# Mutating a minibinder against a cupin type-2 domain protein

The starting design was a 93-residue minibinder modelled against a cupin type-2 domain-containing protein from unclassified Candidatus Omnitrophota.

Target sequence: MRIYTASYRRTGRLVPKRKRGLRAGSVILRPGTSMPWHSTKEREELIIALAGRVHLDVEDAPGRRRQTVLSEGRCALLPPRTPHAVSNHSRRTARYLYVTGK

Starting binder: DEELDDDDVEGLMLVIFKRNGKMMVAVIRFFKSGDLLVRVIEGDKTSSLRLTTKKGEGFDEKELKKFLKKFMSEKEADEVVKAAKKLHKELMQ

Predicted starting complex, target first:
């Protein structure tokens, strides 16, 4: 079991980069901003909506995209090698956590 | 009766653990009021607990432990409660 504490007001890591196999961070998305498309690569990724609403776009097969809306308290588990993007289309600031590992 | 505002959050505690071979995550948000919002995420399911704090008092540690024991061992729940108490004291100074 691992316990981490962090500032809630800034985008940043929750886990020191020296931790192998595990990455976690907090992301703040202001209205109209996004985390651009990127891949989970070799890791599973858990995305947890903490505040506001985010749109999670996922490419679950070549040329096939799905969108999921994550409101506060909702989450999505992404398999390895999954291209995705997270967007805030609302007028409120959104925040989410990510947790990745093999 | 009013929803907690994200702007009133002072701290965050992230707990990563395993149950039956699956990754489990608990998130505890610490508010300026002293209230806690606790969420346990199991896959796409979420269980929540809100703890209100009376003026000059800590949060109800027994209630937090009881809630956490639904998802983790008693030993693990004790560790989380201890860490939450420490952070809560630091934030409320």
């Amino acid at each position: 079991m691992r316990i981490y504490t962090a500032s809630y007001r800034r985008t940043g890591r929750l886990v020191p980069k020296r931790k192998r196999g595990l990455r976690a961070g907090s992301v703040i998305l202001r209205p109209g901003t996004s985390m651009p498309w990127h891949s989970t690569k070799e890791r599973e990724e858990l995305i947890i909506a903490l505040a506001g609403r985010v749109h999670l776009d996922v490419e679950d097969a070549p040329g096939r995209r799905r969108q999921t809306v994550l409101s506060e308290g909702r989450c999505a588990l992404l398999p390895p090698r999954t291209p995705h993007a997270v967007s805030n289309h609302s007028r409120r600031t959104a925040r989410y956590l990510y947790v990745t590992g093999k | 009766d009013e929803e907690l505002d994200d702007d009133d959050v002072e701290g965050l505690m992230l707990v990563i653990f395993k149950r039956n071979g699956k990754m489990m995550v608990a998130v505890i948000r610490f508010f300026k009021s002293g209230d806690l919002l606790v969420r346990v995420i199991e896959g796409d399911k979420t269980s929540s607990l809100r703890l209100t704090t009376k003026k000059g008092e800590g949060f109800d540690e027994k209630e937090l432990k009881k809630f956490l024991k639904k998802f983790m061992s008693e030993k693990e729940a004790d560790e989380v409660v201890k860490a939450a108490k420490k952070l809560h004291k630091e934030l409320m100074q």

The binder's first strand paired with the target's N-terminal strand, Leu12, Leu14 and Ile16 making backbone hydrogen bonds to the target's Ala6, Tyr4 and Arg2. Its second and third strands covered a hydrophobic patch that included target Leu46, Ile48, Leu97 and Val99, with Arg29 and Arg39 both salt-bridged to target Glu72. Its second helix rested on target Met1, Ile3 and Thr5.

All structures and outcomes here were computed, and none was measured by experiment. Each variant was made from the parent sequence, the best design up to that point, and compared with it. Mutations always refer to the binder.

## R29K+R39Y+I41V

With R29K+R39Y+I41V, the predicted result was a large improvement in binding. On the second strand, Lys29 kept the salt bridge to target Glu72 and the hydrogen bond to the Leu50 backbone, but left Tyr8. On the third, Tyr39 replaced the other salt bridge with a hydrogen bond to Glu72 and lay against Gly73, while Val41 added target Leu46 to its contacts with Ile48 and Cys75.

One positive charge and a neutral donor may have suited the glutamate better than two arginines, though no mutation was tested alone. All three were carried forward.

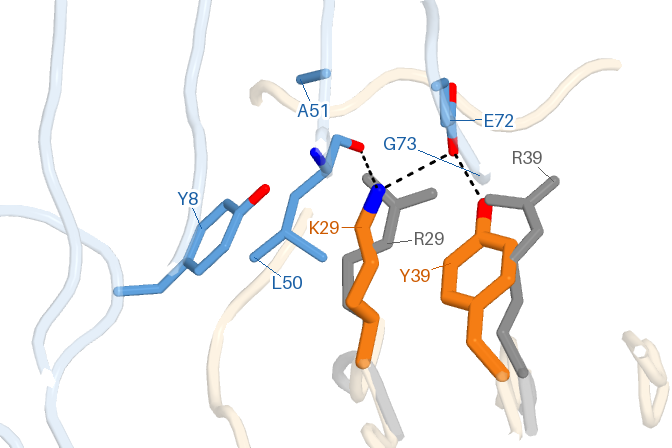
R29K and R39Y near target Tyr8, Leu50, Glu72 and Gly73, with old side chains gray, new ones orange and target residues blue. Throughout, dashed lines are the polar contacts of just the one model drawn; the text follows the consensus of the predictions, so the two can differ.

## M23R+D44E

When M23R+D44E was introduced, the computed verdict for binding was improvement. On the second strand, Arg23 retained methionine's contact with target Val99, added Leu22 and hydrogen-bonded to the Gly101 backbone. In a binder loop, Asp44 had only grazed target Cys75, whereas Glu44 reached Ala76 and Leu77 and bonded to the Leu77 backbone. Both longer side chains found main-chain partners, so either could have helped. The pair entered the parent sequence.

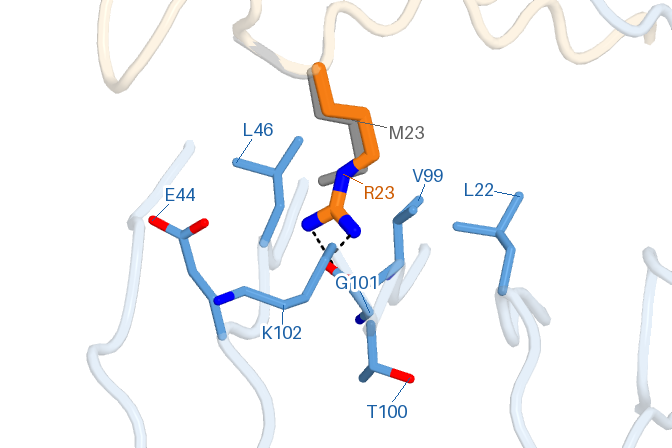
M23R beside target Leu22, Val99 and Gly101.

## L87F

The L87F variant was expected to bind the target more tightly than the parent sequence. This helix position touched target Thr5 before and after, and the broader ring perhaps covered it more fully. Binder Glu10 also gained a backbone hydrogen bond to target Tyr8, extending the strand pairing, while binder Asp6 lost its salt bridge to Arg95. Phe87 was kept.

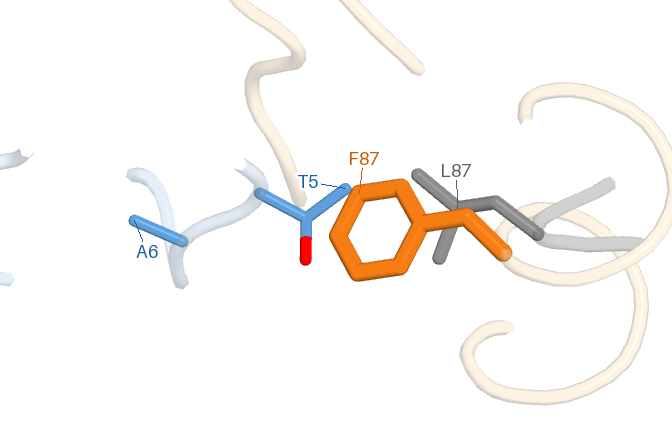
L87F next to target Thr5 and Ala6.

## E10N+E76D

Taking on E10N+E76D brought a predicted loss of binding. Asn10, on the first strand, lost the backbone bond to target Tyr8, while Asp76 in the helix still touched target Met1. Asparagine favors strands relatively little and may have frayed the pairing, although the two effects were not separated. The parent sequence stayed.

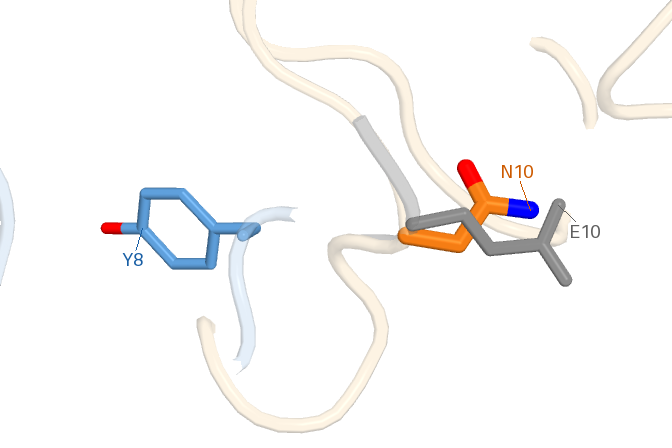
E10N beside target Tyr8.

## L12Y+L14F+F87Q

For L12Y+L14F+F87Q, the modelled verdict was severe impairment. Both first-strand aromatics kept their backbone bonds. Tyr12 additionally reached target Arg95, and Phe14 shifted its packing from Tyr4 to the target's Leu14, Leu50 and Leu97. Gln87 still met Thr5, but binder Glu10 lost its bond to Tyr8. The rings may have crowded the paired strands, or removing Phe87 may have undone its benefit. None was retained.

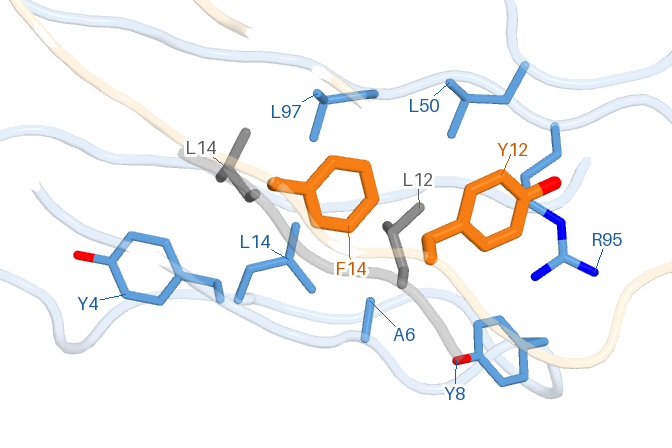
L12Y and L14F among target Tyr4, Tyr8, Leu14, Leu50, Arg95 and Leu97.

## V9L+K32R

Compared with the parent sequence, V9L+K32R was predicted to bind far more weakly. Leu9 lay against target Tyr8 as valine had, but binder Asp6 lost both its hydrogen bond and its packing there. In another loop, Arg32 came close to target Arg9, where lysine had made no lasting contact. Charge repulsion and a disturbed loop were both plausible causes, and the variant was dropped.

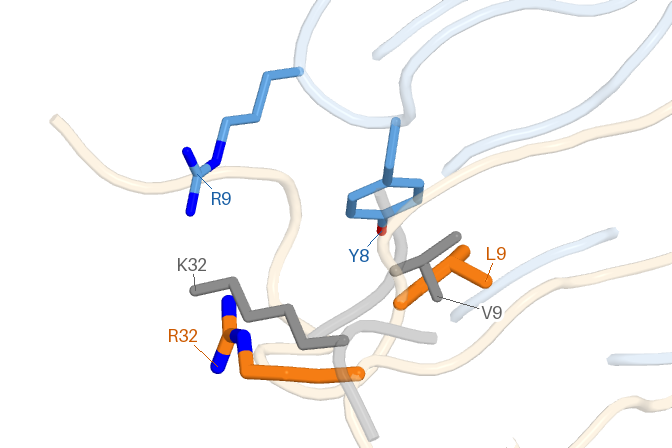
V9L and K32R near target Tyr8 and Arg9.

## R23Y+Y39E

With R23Y+Y39E, the computed result was a large loss of binding. The binder could not be placed on the target with confidence, so its new contacts were unknown. The mutations removed the side chains that had bonded to target Gly101 and Glu72, and Glu39 would presumably have faced a like charge in Glu72. Neither was kept.

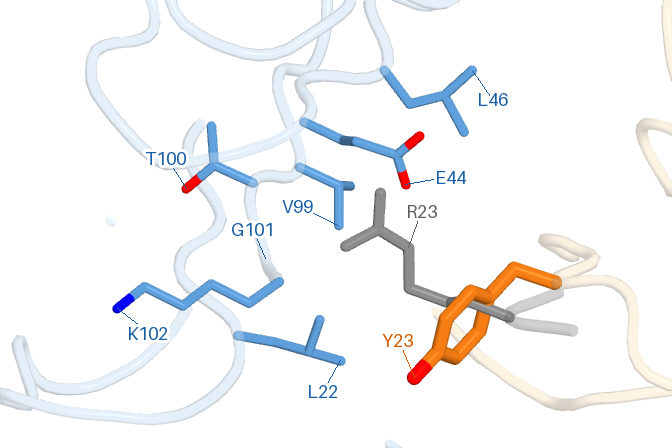
R23Y with target Leu22, Val99 and Gly101.

## V41M+E44T+V80Y

Introducing V41M+E44T+V80Y sharply impaired predicted binding. Met41 lost target Leu46, and the shorter Thr44 touched Ala76 but no longer Leu77. In the helix, Tyr80 met target Ile3 instead of Met1, which binder Phe17 also left. A new salt bridge from binder Arg23 to the target's Glu44 apparently did not offset these losses. The parent sequence was unchanged.

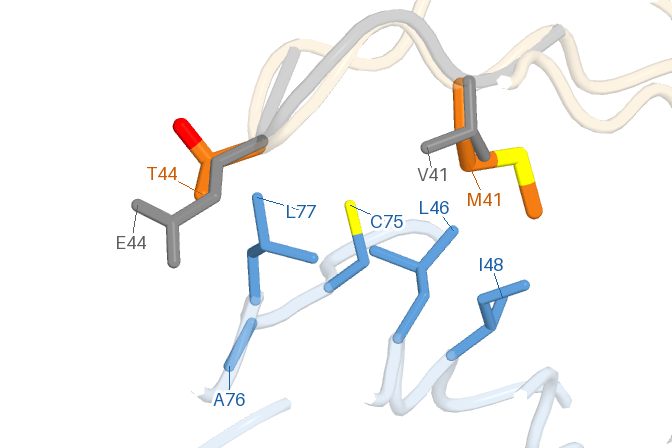
V41M and E44T by target Leu46, Ile48, Cys75, Ala76 and Leu77.

## V9A

The V9A variant was expected to bind about as tightly as the parent sequence. Alanine preserved this loop's contact with target Tyr8, which binder Lys29 now touched too. Valine's extra methyl groups seemed to contribute little, but with no gain the mutation was not adopted.

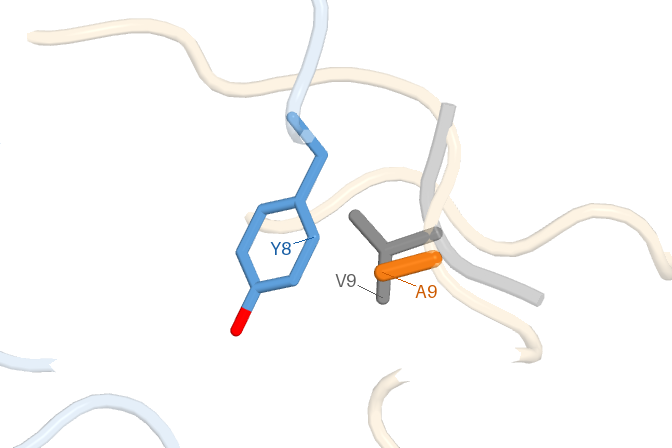
V9A against target Tyr8.

## E44K

E44K resulted in a predicted loss of binding. Lysine still touched target Leu77 but gave up Ala76 and the backbone hydrogen bond. A carboxylate can accept a bond from a main-chain NH and a lysine amine cannot, which probably explained the difference. Glu44 remained.

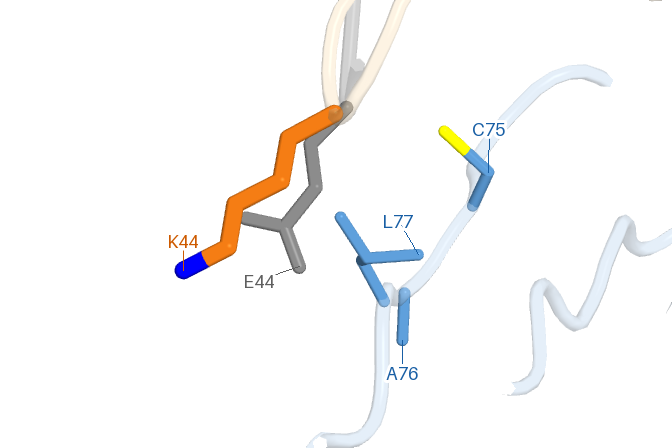
E44K near target Cys75, Ala76 and Leu77.

## K75E+E76Q

For K75E+E76Q, the computed verdict was essentially no change in binding. Helix position 75 had no consistent target contact with either charge, and Gln76 touched target Met1 as glutamate had. Charge appeared to matter little here, and neither mutation was taken up.

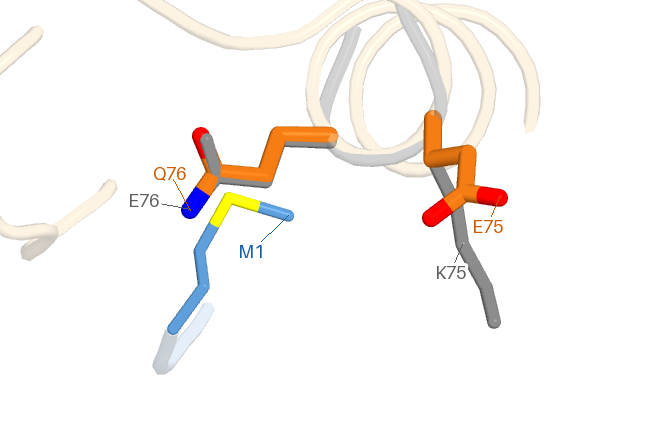
K75E and E76Q near target Met1.

## E10L+V41I

The E10L+V41I variant was predicted to bind more tightly than the parent sequence. Leu10 kept the backbone bond to target Tyr8, and the restored Ile41 met Leu46, Ile48 and Cys75 just as valine had. Binder Arg23 added target Thr100. These contacts did little to explain the gain, though leucine might have steadied the strand or isoleucine filled the patch better. Both were carried forward.

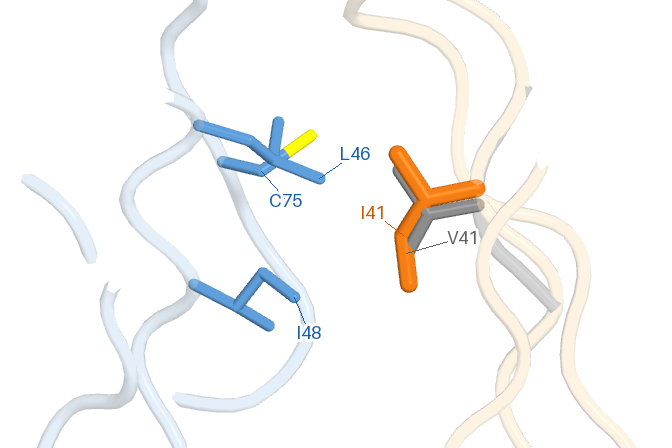
V41I against target Leu46, Ile48 and Cys75.

## L12I+F17W

With L12I+F17W, the modelled result was no real change in binding. Ile12 held the backbone bond to target Ala6 and the contact with Tyr8, but lost Leu50 and Leu97. Trp17, on the same strand, covered target Met1 as phenylalanine had. Binder Met72 gained Met1 and binder Tyr39 settled against Glu72, possibly compensating. The parent sequence stood.

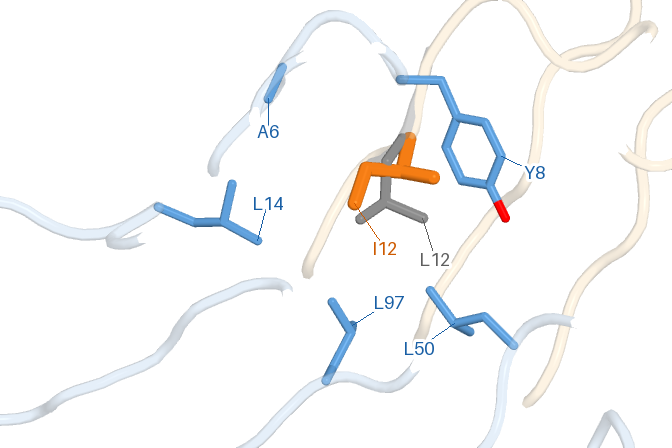
L12I among target Ala6, Tyr8, Leu50 and Leu97.

## G11I+R23S

When G11I+R23S was introduced, predicted binding fell steeply. Ile11, like glycine, only brushed the target's first strand. Ser23 lost all of arginine's contacts, with target Val99, Thr100 and Gly101. Binder Leu12 and Val27 also left target Leu97, and Val25 left Leu46. Serine was probably too short to anchor this edge, although Ile11 may have shared the blame. The variant was discarded.

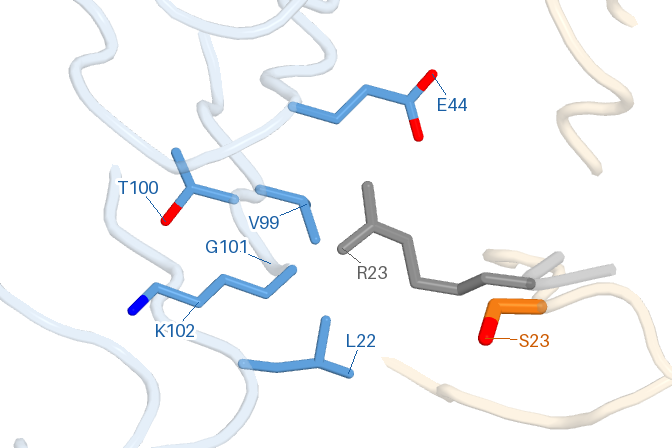
R23S near target Val99, Thr100 and Gly101.

## F17W

F17W alone was expected to bind about as tightly as the parent sequence. Tryptophan again touched target Met1, and the added contacts of binder Met72 and Tyr39 recurred. Either aromatic seemed adequate, which suggested that L12I had also been roughly neutral. Phe17 was retained.

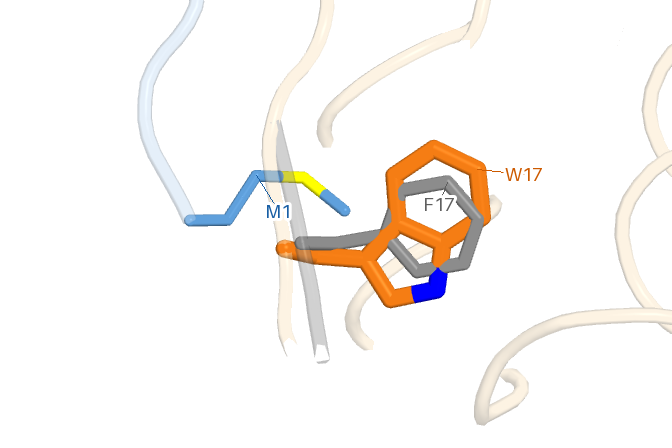
F17W against target Met1.

## V9A+F17W

Taking on V9A+F17W left predicted binding about the same. Ala9 and Trp17 kept their respective contacts with target Tyr8 and Met1. The side contacts seen with each single mutation returned, while binder Leu12 slipped off Tyr8. Two neutral mutations stayed neutral together and were not adopted.

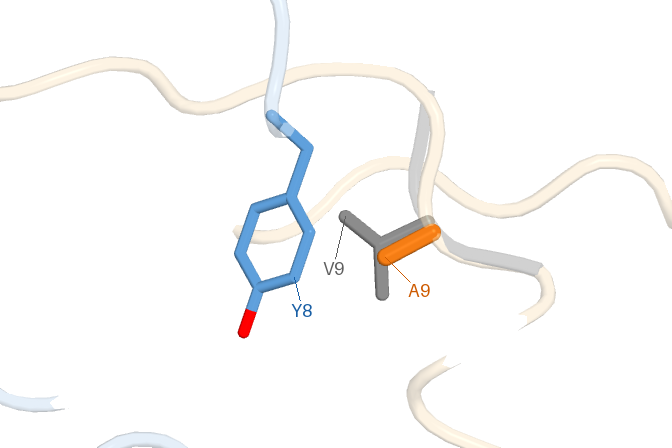
V9A beside target Tyr8.

## E44R+E79L

For E44R+E79L, the computed verdict on binding was impairment. Arg44 lost the bond to the target's Leu77 backbone and scarcely reached that residue, while Leu79 in the helix had less contact with target Met1 than glutamate had. The result resembled E44K, consistent with a need for an acceptor at position 44, though E79L was not isolated. The parent sequence was kept.

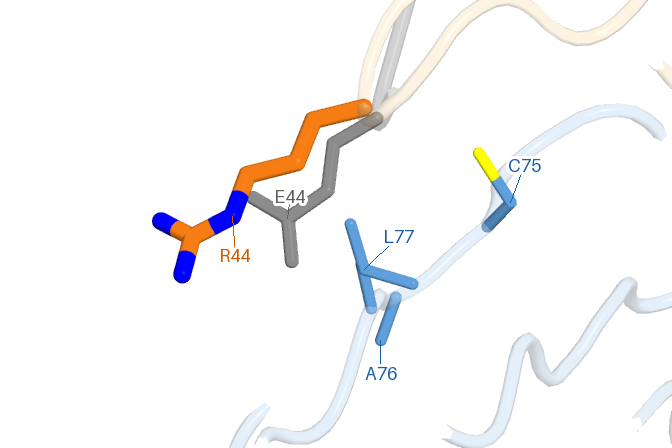
E44R near target Cys75, Ala76 and Leu77.

## The final design and what the predictions favored

The best design carried E10L+M23R+R29K+R39Y+D44E+L87F. Its interface was modelled with confidence, and it was predicted to bind far better than the starting design.

Final binder: DEELDDDDVLGLMLVIFKRNGKRMVAVIKFFKSGDLLVYVIEGEKTSSLRLTTKKGEGFDEKELKKFLKKFMSEKEADEVVKAAKKFHKELMQ

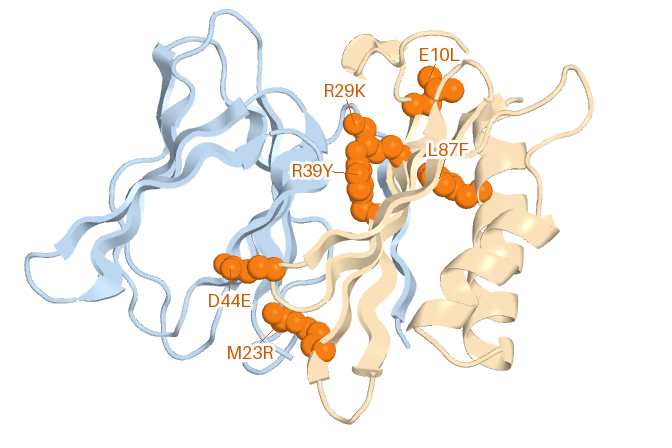
The final complex, with the target pale blue, the binder pale orange and side chains that differ from the start as orange spheres.

The predictions favored a binder strand paired through positions 10, 12, 14 and 16 with target Tyr8, Ala6, Tyr4 and Arg2. Aliphatic side chains suited positions 12 and 14, as did valines at 25 and 27 and isoleucine or valine at 41 over the hydrophobic patch. Phenylalanine beat leucine at 87, against target Thr5.

Around that core, the models favored polar side chains long enough to reach their partners: Arg23 to the target's Gly101 backbone, Glu44 to its Leu77 backbone, and Lys29 with Tyr39 to its Glu72. Positions 9, 17, 75 and 76 tolerated some substitution without gain.

The clearest thing to avoid was a positive side chain at 44. On the less certain evidence of combined mutations, the predictions also disfavored replacing Arg23 with serine or tyrosine, placing an acid at 39, putting aromatics at 12 and 14, bringing an arginine near target Arg9, and loosening the strand pairing at target Tyr8.